User: Which surface of the target does this nanobody cover? The target is the response regulatory domain of hybrid signal transduction histidine kinase B from Dictyostelium discoideum.

Target: KILLVEDNFVNVKIFSKLLKDSGYIFDVAHNGVEAVECVKKGAYDLILMDCQMPEMDGFEATTAIRELEKSNLIESPPSKKHSHVVIVALTANSGYKDKQKCLSVGMNDFLQKPIKTSDILIQMIKKH

Starting nanobody: QVQLVEYGGGSVQAGGYLRLSCVASGSISNALFIGWYRQAPGKERELVASINIEGKIDYADSVKGRFTISRDNAKNTVYLQMNSLKPEDTAVYYCAALVKRERFKAYWGQGTQVTVSS

Structure prediction before any mutation:
């Protein structure tokens, strides 16, 4: 099960279409606060986390989610493949410095926006 | 540093009611959320009810319509009103919060026993 976290209406439509057409089950959160609410209510195997969002950005949301895991405030991923939810950053920036920030807050991987093909997204999901 | 202490647990007959309170030693006004979890014998801990920083309230399906969460920021206290109690509500009830200072930190209370007799 996938959680898509994205504040941009157009990107939500694009990513939702790609996920639906590929047969994935997913929920949508529109900011970091909503993302935390979603993970409190249900377990996810993968979170696609937009880095730049108002209210609570993707980096802050990731640190909150990792603390929730550490403190046993949320459930483990339902697939049992991983003990922690996999968080993949959605970022417009692909520099070394940006990648290091993603990893330092507890993200597992990243995708550069815009997503050029559905194959890139599907390959990332399958990798995890 | 925040400490959470639960009060109000006890034994009650099915159909009865109890009110739990969770008193915090530090400010919880900036908590991303605060709420109640419970753990029955042999079961995993589950979220019962929470209030987030935006004031959004969420309940587990098993307690909707019967339990009410509320908060009093002046007293740094969160309440759980439990009505129409059932034997399956028997559990240790924990208060928990996620609070940001420099970074997010989770806090748990010690728990209070609620026992519902049929």
């Amino acid at each position: 099960k996938i959680l898509l976290v994205e504040d941009n209406f157009v990107n939500v439509k694009i990513f939702s279409k790609l996920l639906k057409d590929s047969g994935y089950i997913f929920d949508v959160a529109h900011n970091g606060v909503e993302a935390v609410e979603c993970v409190k209510k249900g377990a996810y195997d993968l979170i696609l986390m937009d880095c730049q969002m108002p209210e609570m950005d993707g980096f802050e949301a990731t640190t909150a989610i990792r603390e929730l895991e550490k403190s046993n405030l949320i459930e483990s991923p339902p697939s049992k493949k991983h003990s922690h939810v996999v968080i993949v950053a959605l970022t417009a920036n692909s520099g070394y410095k940006d990648k290091q920030k993603c990893l330092s807050v507890g993200m597992n991987d990243f995708l550069q926006k815009p997503i050029k093909t559905s194959d890139i997204l599907i390959q990332m999901i399958k990798k995890h | 540093q925040v400490q959470l202490v639960e009060y109000g647990g006890g034994s009650v007959q099915a159909g009865g009611y109890l009110r739990l309170s969770c008193v915090a030693s530090g400010s919880i006004s900036n908590a991303l959320f605060i709420g109640w979890y419970r753990q029955a014998p042999g079961k995993e801990r589950e979220l019962v009810a929470s209030i987030n920083i935006e004031g959004k309230i969420d309940y587990a399906d098993s307690v909707k319509g019967r339990f009410t969460i509320s908060r009093d920021n002046a007293k740094n206290t969160v309440y759980l009103q439990m009505n129409s109690l059932k034997p399956e509500d028997t559990a240790v009830y924990y208060c928990a919060a996620l609070v940001k200072r420099e970074r997010f930190k989770a806090y748990w209370g010690q728990g209070t026993q609620v026992t519902v007799s049929s």

Advisor: It covers two helices and nearby loops. On the target, one helix presents Val33, Val36, Glu37, Lys40 and Lys41, and the other runs from Glu60 to Ser71, with Glu55, Met56 and Leu73 in loops. Numbering is sequential along each chain, with no antibody scheme. All structures and binding outcomes here are computed, and none has been measured.

User: Binder Phe33 rests against target Lys40 and Leu68, and binder Phe104 against target Met56, Ala64 and Glu67. How do F33L and F104S affect the bound state?

Advisor: It is predicted to be greatly destabilised, with no reliable pose. Losing two aromatic rings probably leaves hydrophobic surface uncovered, though either mutation could be responsible.

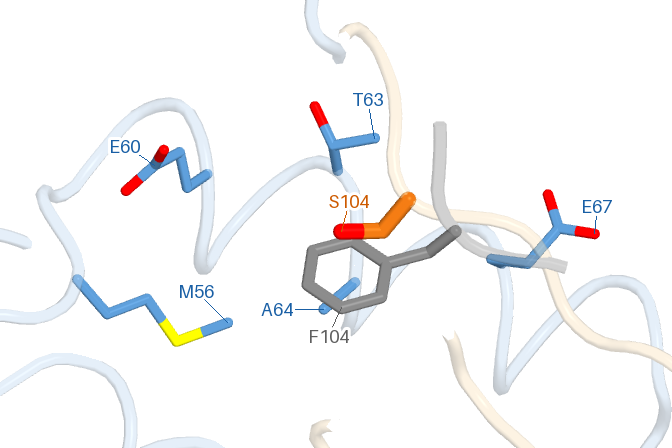
F104S beside target Met56, Ala64 and Glu67, with the old side chain gray, the new one orange and target residues blue. The close-ups each come from a single predicted structure, whose polar contacts are dashed; the description keeps to bonds found in a majority of the models.

User: Binder Leu32 touches target Val36 and Met56, while Ser50 and Asn52 hydrogen-bond to target Lys40 and Glu37. How do L32T, S50A and N52S look for binding, with F104V replacing the ring on target Met56?

Advisor: Very poor: predicted binding deteriorates sharply, and no convincing complex forms. Alanine cannot keep the side-chain hydrogen bond, and the other replacements are smaller, so several losses may add up.

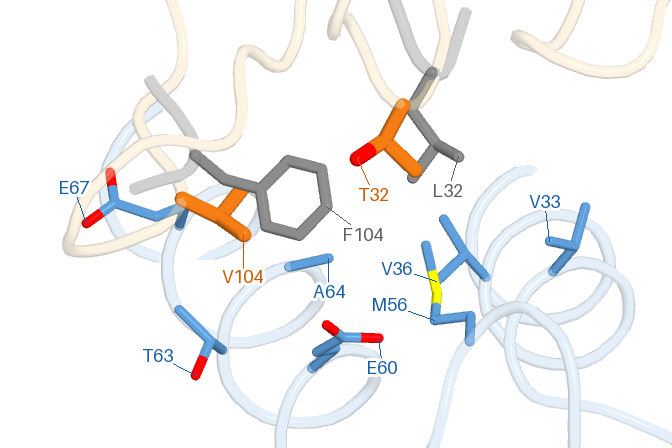
F104V and L32T near target Val36, Met56 and Ala64.

User: L32V shortens that contact with target Val36 and Met56, and A96D replaces an alanine grazing target Leu73. Is this variant a downgrade from the running best?

Advisor: Yes, a large predicted downgrade, without a dependable pose. Valine may fall short of its partners, or aspartate may be costly to bury beside leucine.

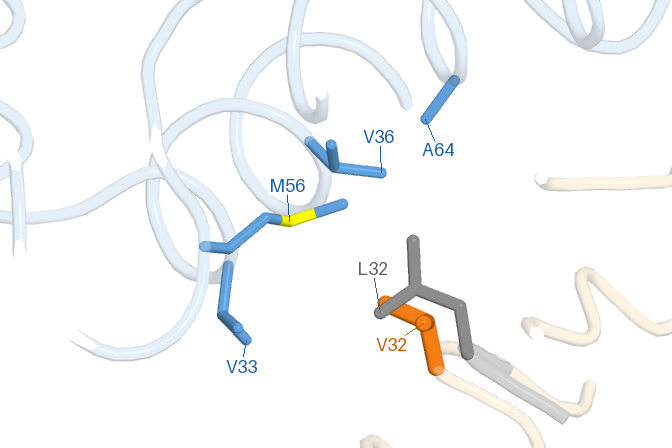
L32V near target Val33, Val36 and Met56.

User: S50D and N52R replace the hydrogen-bond partners of target Lys40 and Glu37. Does this variant bind less well than the running best?

Advisor: Yes, far less well in the prediction, and its placement is uncertain. The charges look complementary, but salt bridges need suitable geometry, which these positions may not offer.

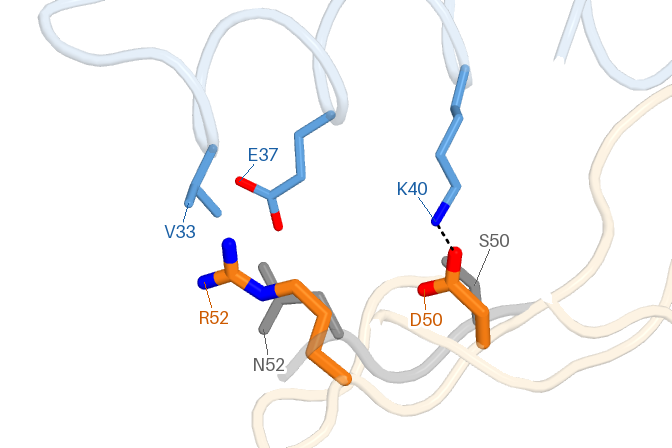
N52R and S50D beside target Glu37 and Lys40.

User: F33W alters the ring on target Lys40 and Leu68, and F104L the one on Met56, Ala64 and Glu67. A96P and K105R replace residues brushing target Leu73 and Glu67. Would this variant lose grip?

Advisor: Yes, its modelled grip loosens greatly, leaving no trustworthy pose. Proline may distort the strand entering CDR3, or the resized side chains may fit badly.

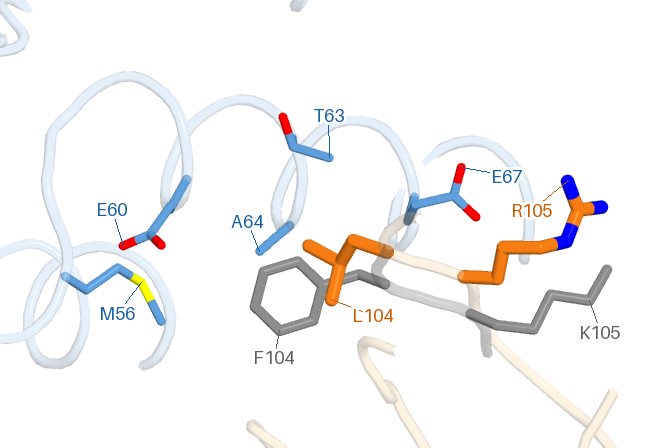
F104L and K105R near target Met56, Ala64 and Glu67.

User: Binder Asp58 lies against target Lys41. Does D58L bind less or more avidly than the running best?

Advisor: More avidly, by prediction, so it becomes the running best. Leu58 packs against target Glu37 and Lys40, and binder Lys56 no longer sits near the like charge of target Lys41. Charged side chains have hydrocarbon stems, and covering those may be worth more here than offering an opposite charge.

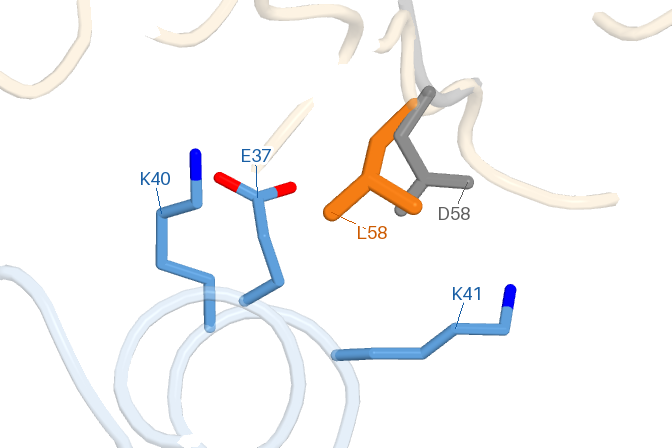
D58L among target Glu37, Lys40 and Lys41.

User: Binder Leu98 nestles against target Ala64, Glu67 and Leu68. What does L98H do to the bound state?

Advisor: The computed bound state is severely destabilised, with no credible pose. This mutation acts alone, and a rigid, polar ring probably suits the largely hydrophobic patch poorly.

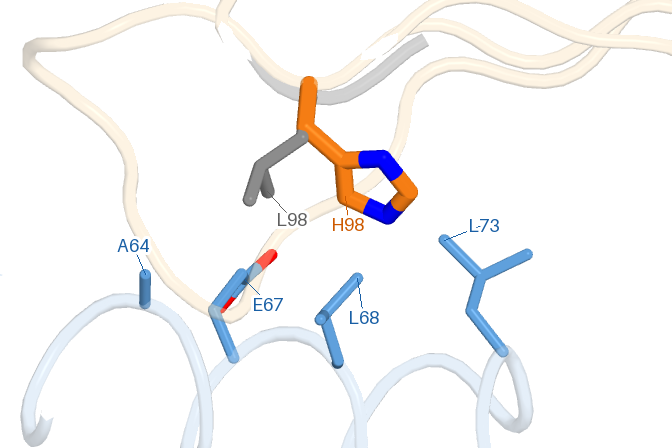
L98H laid onto the earlier design's pose, near target Ala64, Glu67 and Leu68.

User: How does L98E, replacing the same leucine on target Ala64, Glu67 and Leu68, look for binding?

Advisor: Very poor; predicted binding falls steeply and the pose is unresolved. Glutamate would bring negative charge beside target Glu67 and onto nonpolar surface. Together with histidine, it suggests this position dislikes polar groups.

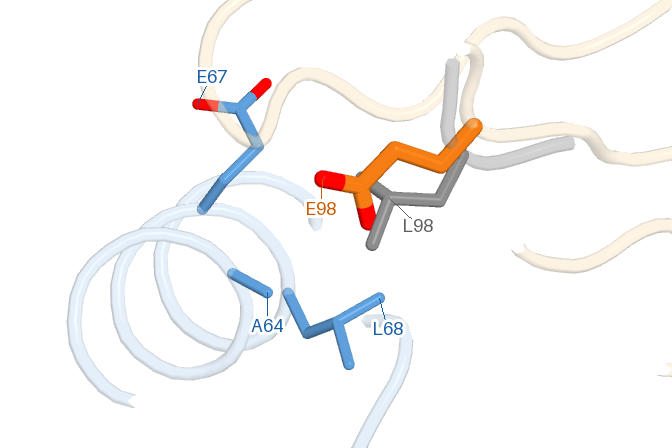
L98E overlaid on the earlier design's pose, beside target Ala64, Glu67 and Leu68.

User: Binder Lys100 forms a salt bridge with target Glu60, and Ala106 touches target Glu67 and hydrogen-bonds to it through the backbone. Are K100R and A106I a downgrade, combined with A96L and K105E at the light contacts with target Leu73 and Glu67?

Advisor: Yes, a major one in the modelling, which finds no reliable arrangement. Bulk replacing two alanines could crowd the interface, and binder Glu105 could repel target Glu67.

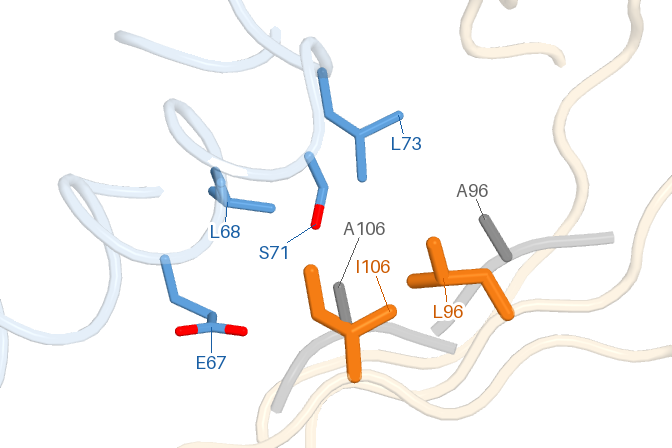
A106I and A96L near target Glu67, Leu68 and Leu73.

User: N52H and L58H replace residues contacting target Glu37, the latter also Lys40. Y59W alters a slight contact with target Lys41, and L98M the packing on Ala64, Glu67 and Leu68. Does this variant bind less well?

Advisor: Yes, it is expected to bind much less well, with no settled pose. It gives up the helpful Leu58 and puts rings where CDR2 had none, so methionine cannot be judged separately.

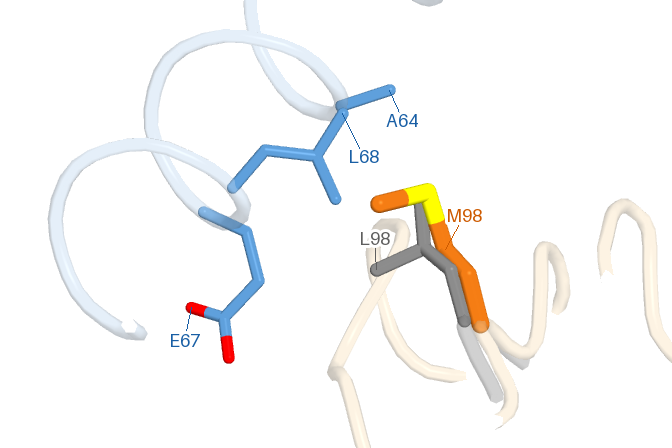
L98M placed on the earlier design's pose, near target Ala64, Glu67 and Leu68.

User: In the running best, Phe33 touches target Val36, Lys40 and Leu68, and Phe104 touches target Met56, Glu60 and Ala64. Would F33H and F104Y lose grip, alongside S50W at the hydrogen bond to target Lys40 and L98M beside target Leu68?

Advisor: Yes, the predicted grip is far looser, and no pose is convincing. Tryptophan may overfill the serine's space, while histidine makes a hydrophobic contact more polar.

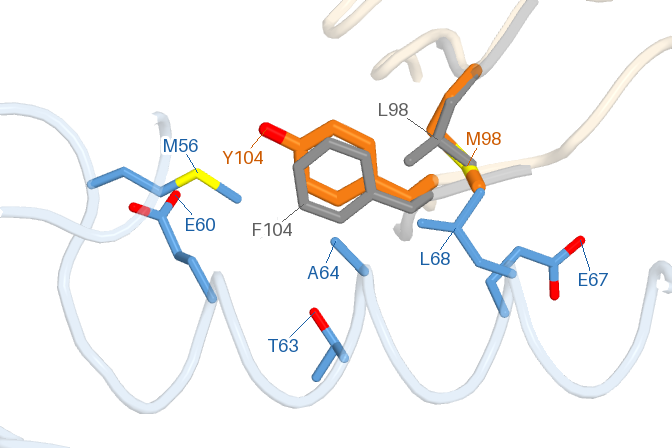
F104Y and L98M superimposed on the earlier design's pose, near target Met56, Ala64 and Leu68.

User: N52G removes a side chain bonded to target Glu37, and L58I reshapes the contact with Glu37 and Lys40. E54D shortens a residue on target Val33, near Glu55, and I53V one with no steady contact. Less or more avid?

Advisor: Much less avid, as computed, with no dependable placement. Glycine may loosen CDR2, and aspartate keeps the negative charge near target Glu55, but no single cause stands out.

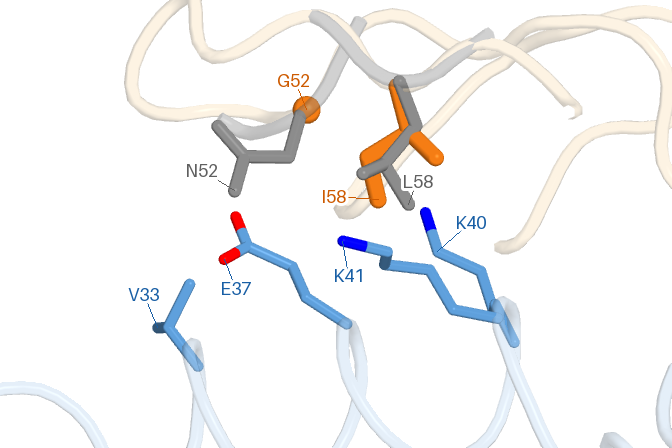
L58I and N52G beside target Glu37, Lys40 and Lys41.

User: S50P replaces the partner of target Lys40, F104Y the ring on target Met56, Glu60 and Ala64, and K105D a lysine skimming target Glu67. I53L changes a residue without lasting contact. How is the bound state affected?

Advisor: It is strongly destabilised in the prediction, and the pose is undetermined. Proline removes a hydrogen bond and may strain the strand, while aspartate could repel target Glu67. Tyrosine's own effect remains unknown.

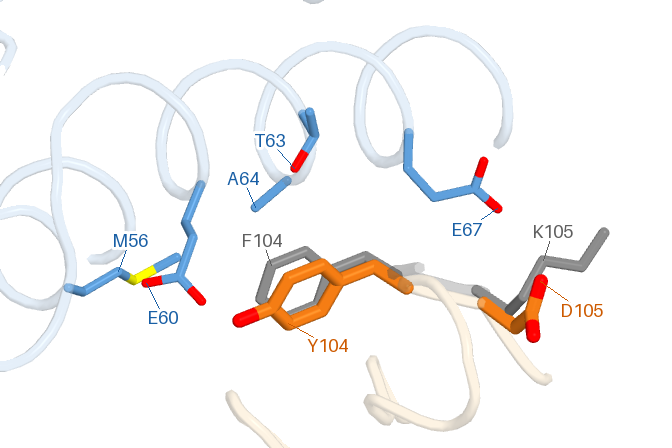
F104Y and K105D laid onto the earlier design's pose, near target Met56, Glu60 and Glu67.

User: Binder Glu54 touches target Val33 near the like charge of Glu55, and Phe104 covers target Met56, Glu60 and Ala64. How do E54N and F104W look for binding?

Advisor: Promising: predicted binding improves, and this becomes the running best. Asn54 hydrogen-bonds to target Glu55, and Trp104 packs against target Met56, Thr63 and Ala64. Turning repulsion into a hydrogen bond and broadening the ring could both help, but their shares cannot be separated.

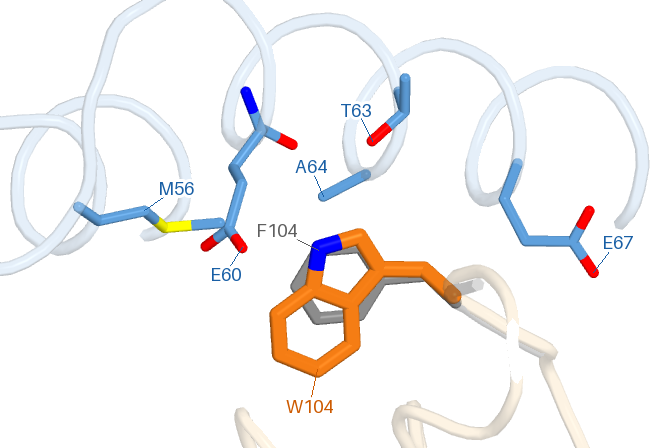
F104W against target Met56, Thr63 and Ala64.

User: G55D changes a binder residue with no steady contact, and A106G removes the methyl group lying on target Glu67. Is that a downgrade?

Advisor: No, essentially a lateral move in the prediction, so the running best stays. Asp55 finds no regular partner, and Gly106 retains the backbone hydrogen bond to target Glu67, suggesting the methyl is dispensable. Small shifts elsewhere may cancel: binder Phe33 gains target Leu73, for instance, while binder Leu58 loses target Lys40.

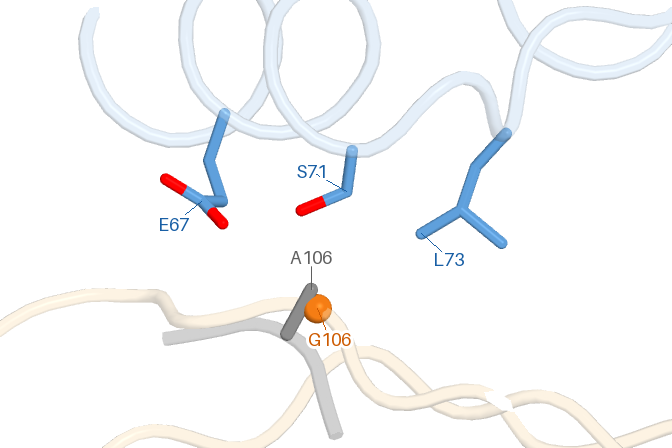
A106G near target Glu67, Ser71 and Leu73.

User: N54G and K100S replace the partners of target Glu55 and Glu60. L58F alters the leucine now on target Lys40 and Lys41, and A106T the alanine on target Glu67. Does this variant bind less well?

Advisor: Yes, predicted binding is far weaker, with no credible complex. Losing both a hydrogen bond and a salt bridge could explain it, as could crowding by the larger residues.

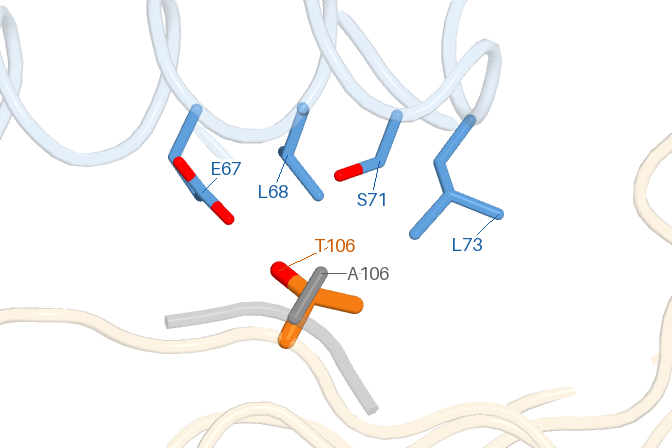
A106T overlaid on the earlier design's pose, beside target Glu67, Leu68 and Ser71.

User: Binder Ile57 has no steady contact, and Lys105 only brushes target Glu67. Would I57P with K105Q lose grip?

Advisor: No, the modelled grip stays about the same, and neither mutation is kept here. Pro57 stays clear of the target and Gln105 still grazes Glu67, so that positive charge seems unnecessary. Binder Trp104 gains a hydrogen bond to target Glu60, while Ala96 and Ala106 lose some packing.

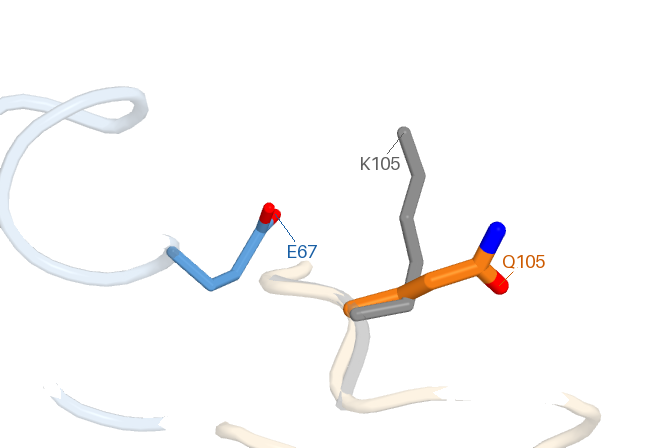
K105Q beside target Glu67.

User: Take I57P and K105Q again, adding L98V at the contact with target Ala64, Glu67 and Leu68, and E102G at a position without steady contact. Less or more avid than the running best?

Advisor: More avid, by prediction, and all four are carried forward. Val98 only lightly touches target Leu68 and Leu73, Gln105 still grazes Glu67, and Pro57 and Gly102 make no steady contact. Binder Trp104 loses target Thr63, and Ala96 loses Leu73. The contacts do not explain the gain. Since I57P and K105Q were neutral together, L98V or E102G probably matters, perhaps by letting CDR3 settle differently.

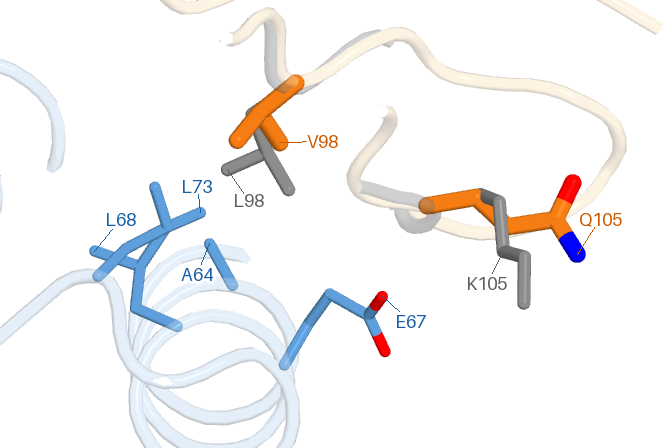
L98V and K105Q near target Glu67, Leu68 and Leu73.

User: Which design is best overall?

Advisor: That one, combining E54N, I57P, D58L, L98V, E102G, F104W and K105Q. It is predicted to bind far better than the start, with a confidently modelled interface.

Final nanobody: QVQLVEYGGGSVQAGGYLRLSCVASGSISNALFIGWYRQAPGKERELVASININGKPLYADSVKGRFTISRDNAKNTVYLQMNSLKPEDTAVYYCAAVVKRGRWQAYWGQGTQVTVSS

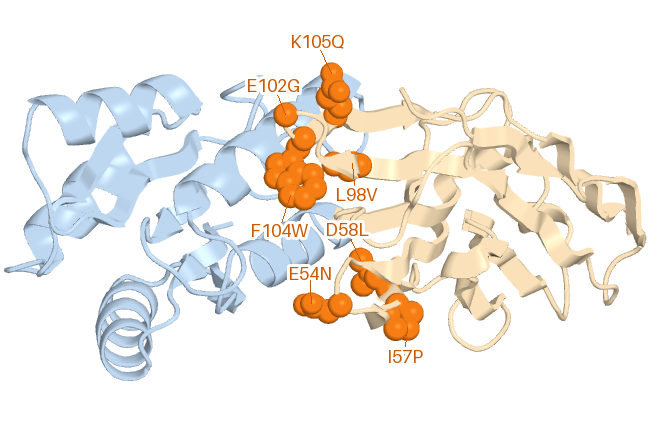
The whole final complex, with the target pale blue, the binder pale orange and side chains that differ from the start as orange spheres.

User: What does this target want from a binder?

Advisor: The predictions favor hydrophobic cover with polar partners around it. Binder Leu32, Phe33 and Trp104 cover target Val36, Met56, Ala64 and Leu68, while leucine at 58 lies along target Lys40 and Lys41. Framework Tyr37 and Trp108 pack on target Leu73 and hydrogen-bond to the target's backbone.

The favored polar pairs, binder first, are Ser50 with Lys40, neutral Asn54 with Glu55, Asp61 with Lys41, Lys100 with Glu60, and Ala106 with Glu67 through the backbone. Binder position 106 seems content with a very small residue, and 98 with a modest aliphatic one.

The clearest things to avoid are histidine and glutamate at binder position 98. More tentatively, because those mutations came in groups, the predictions disfavor shrinking 32 or 104, replacing Phe33, Ser50 or Asn52, enlarging 96 or 106, and placing an acid at 105, near target Glu67.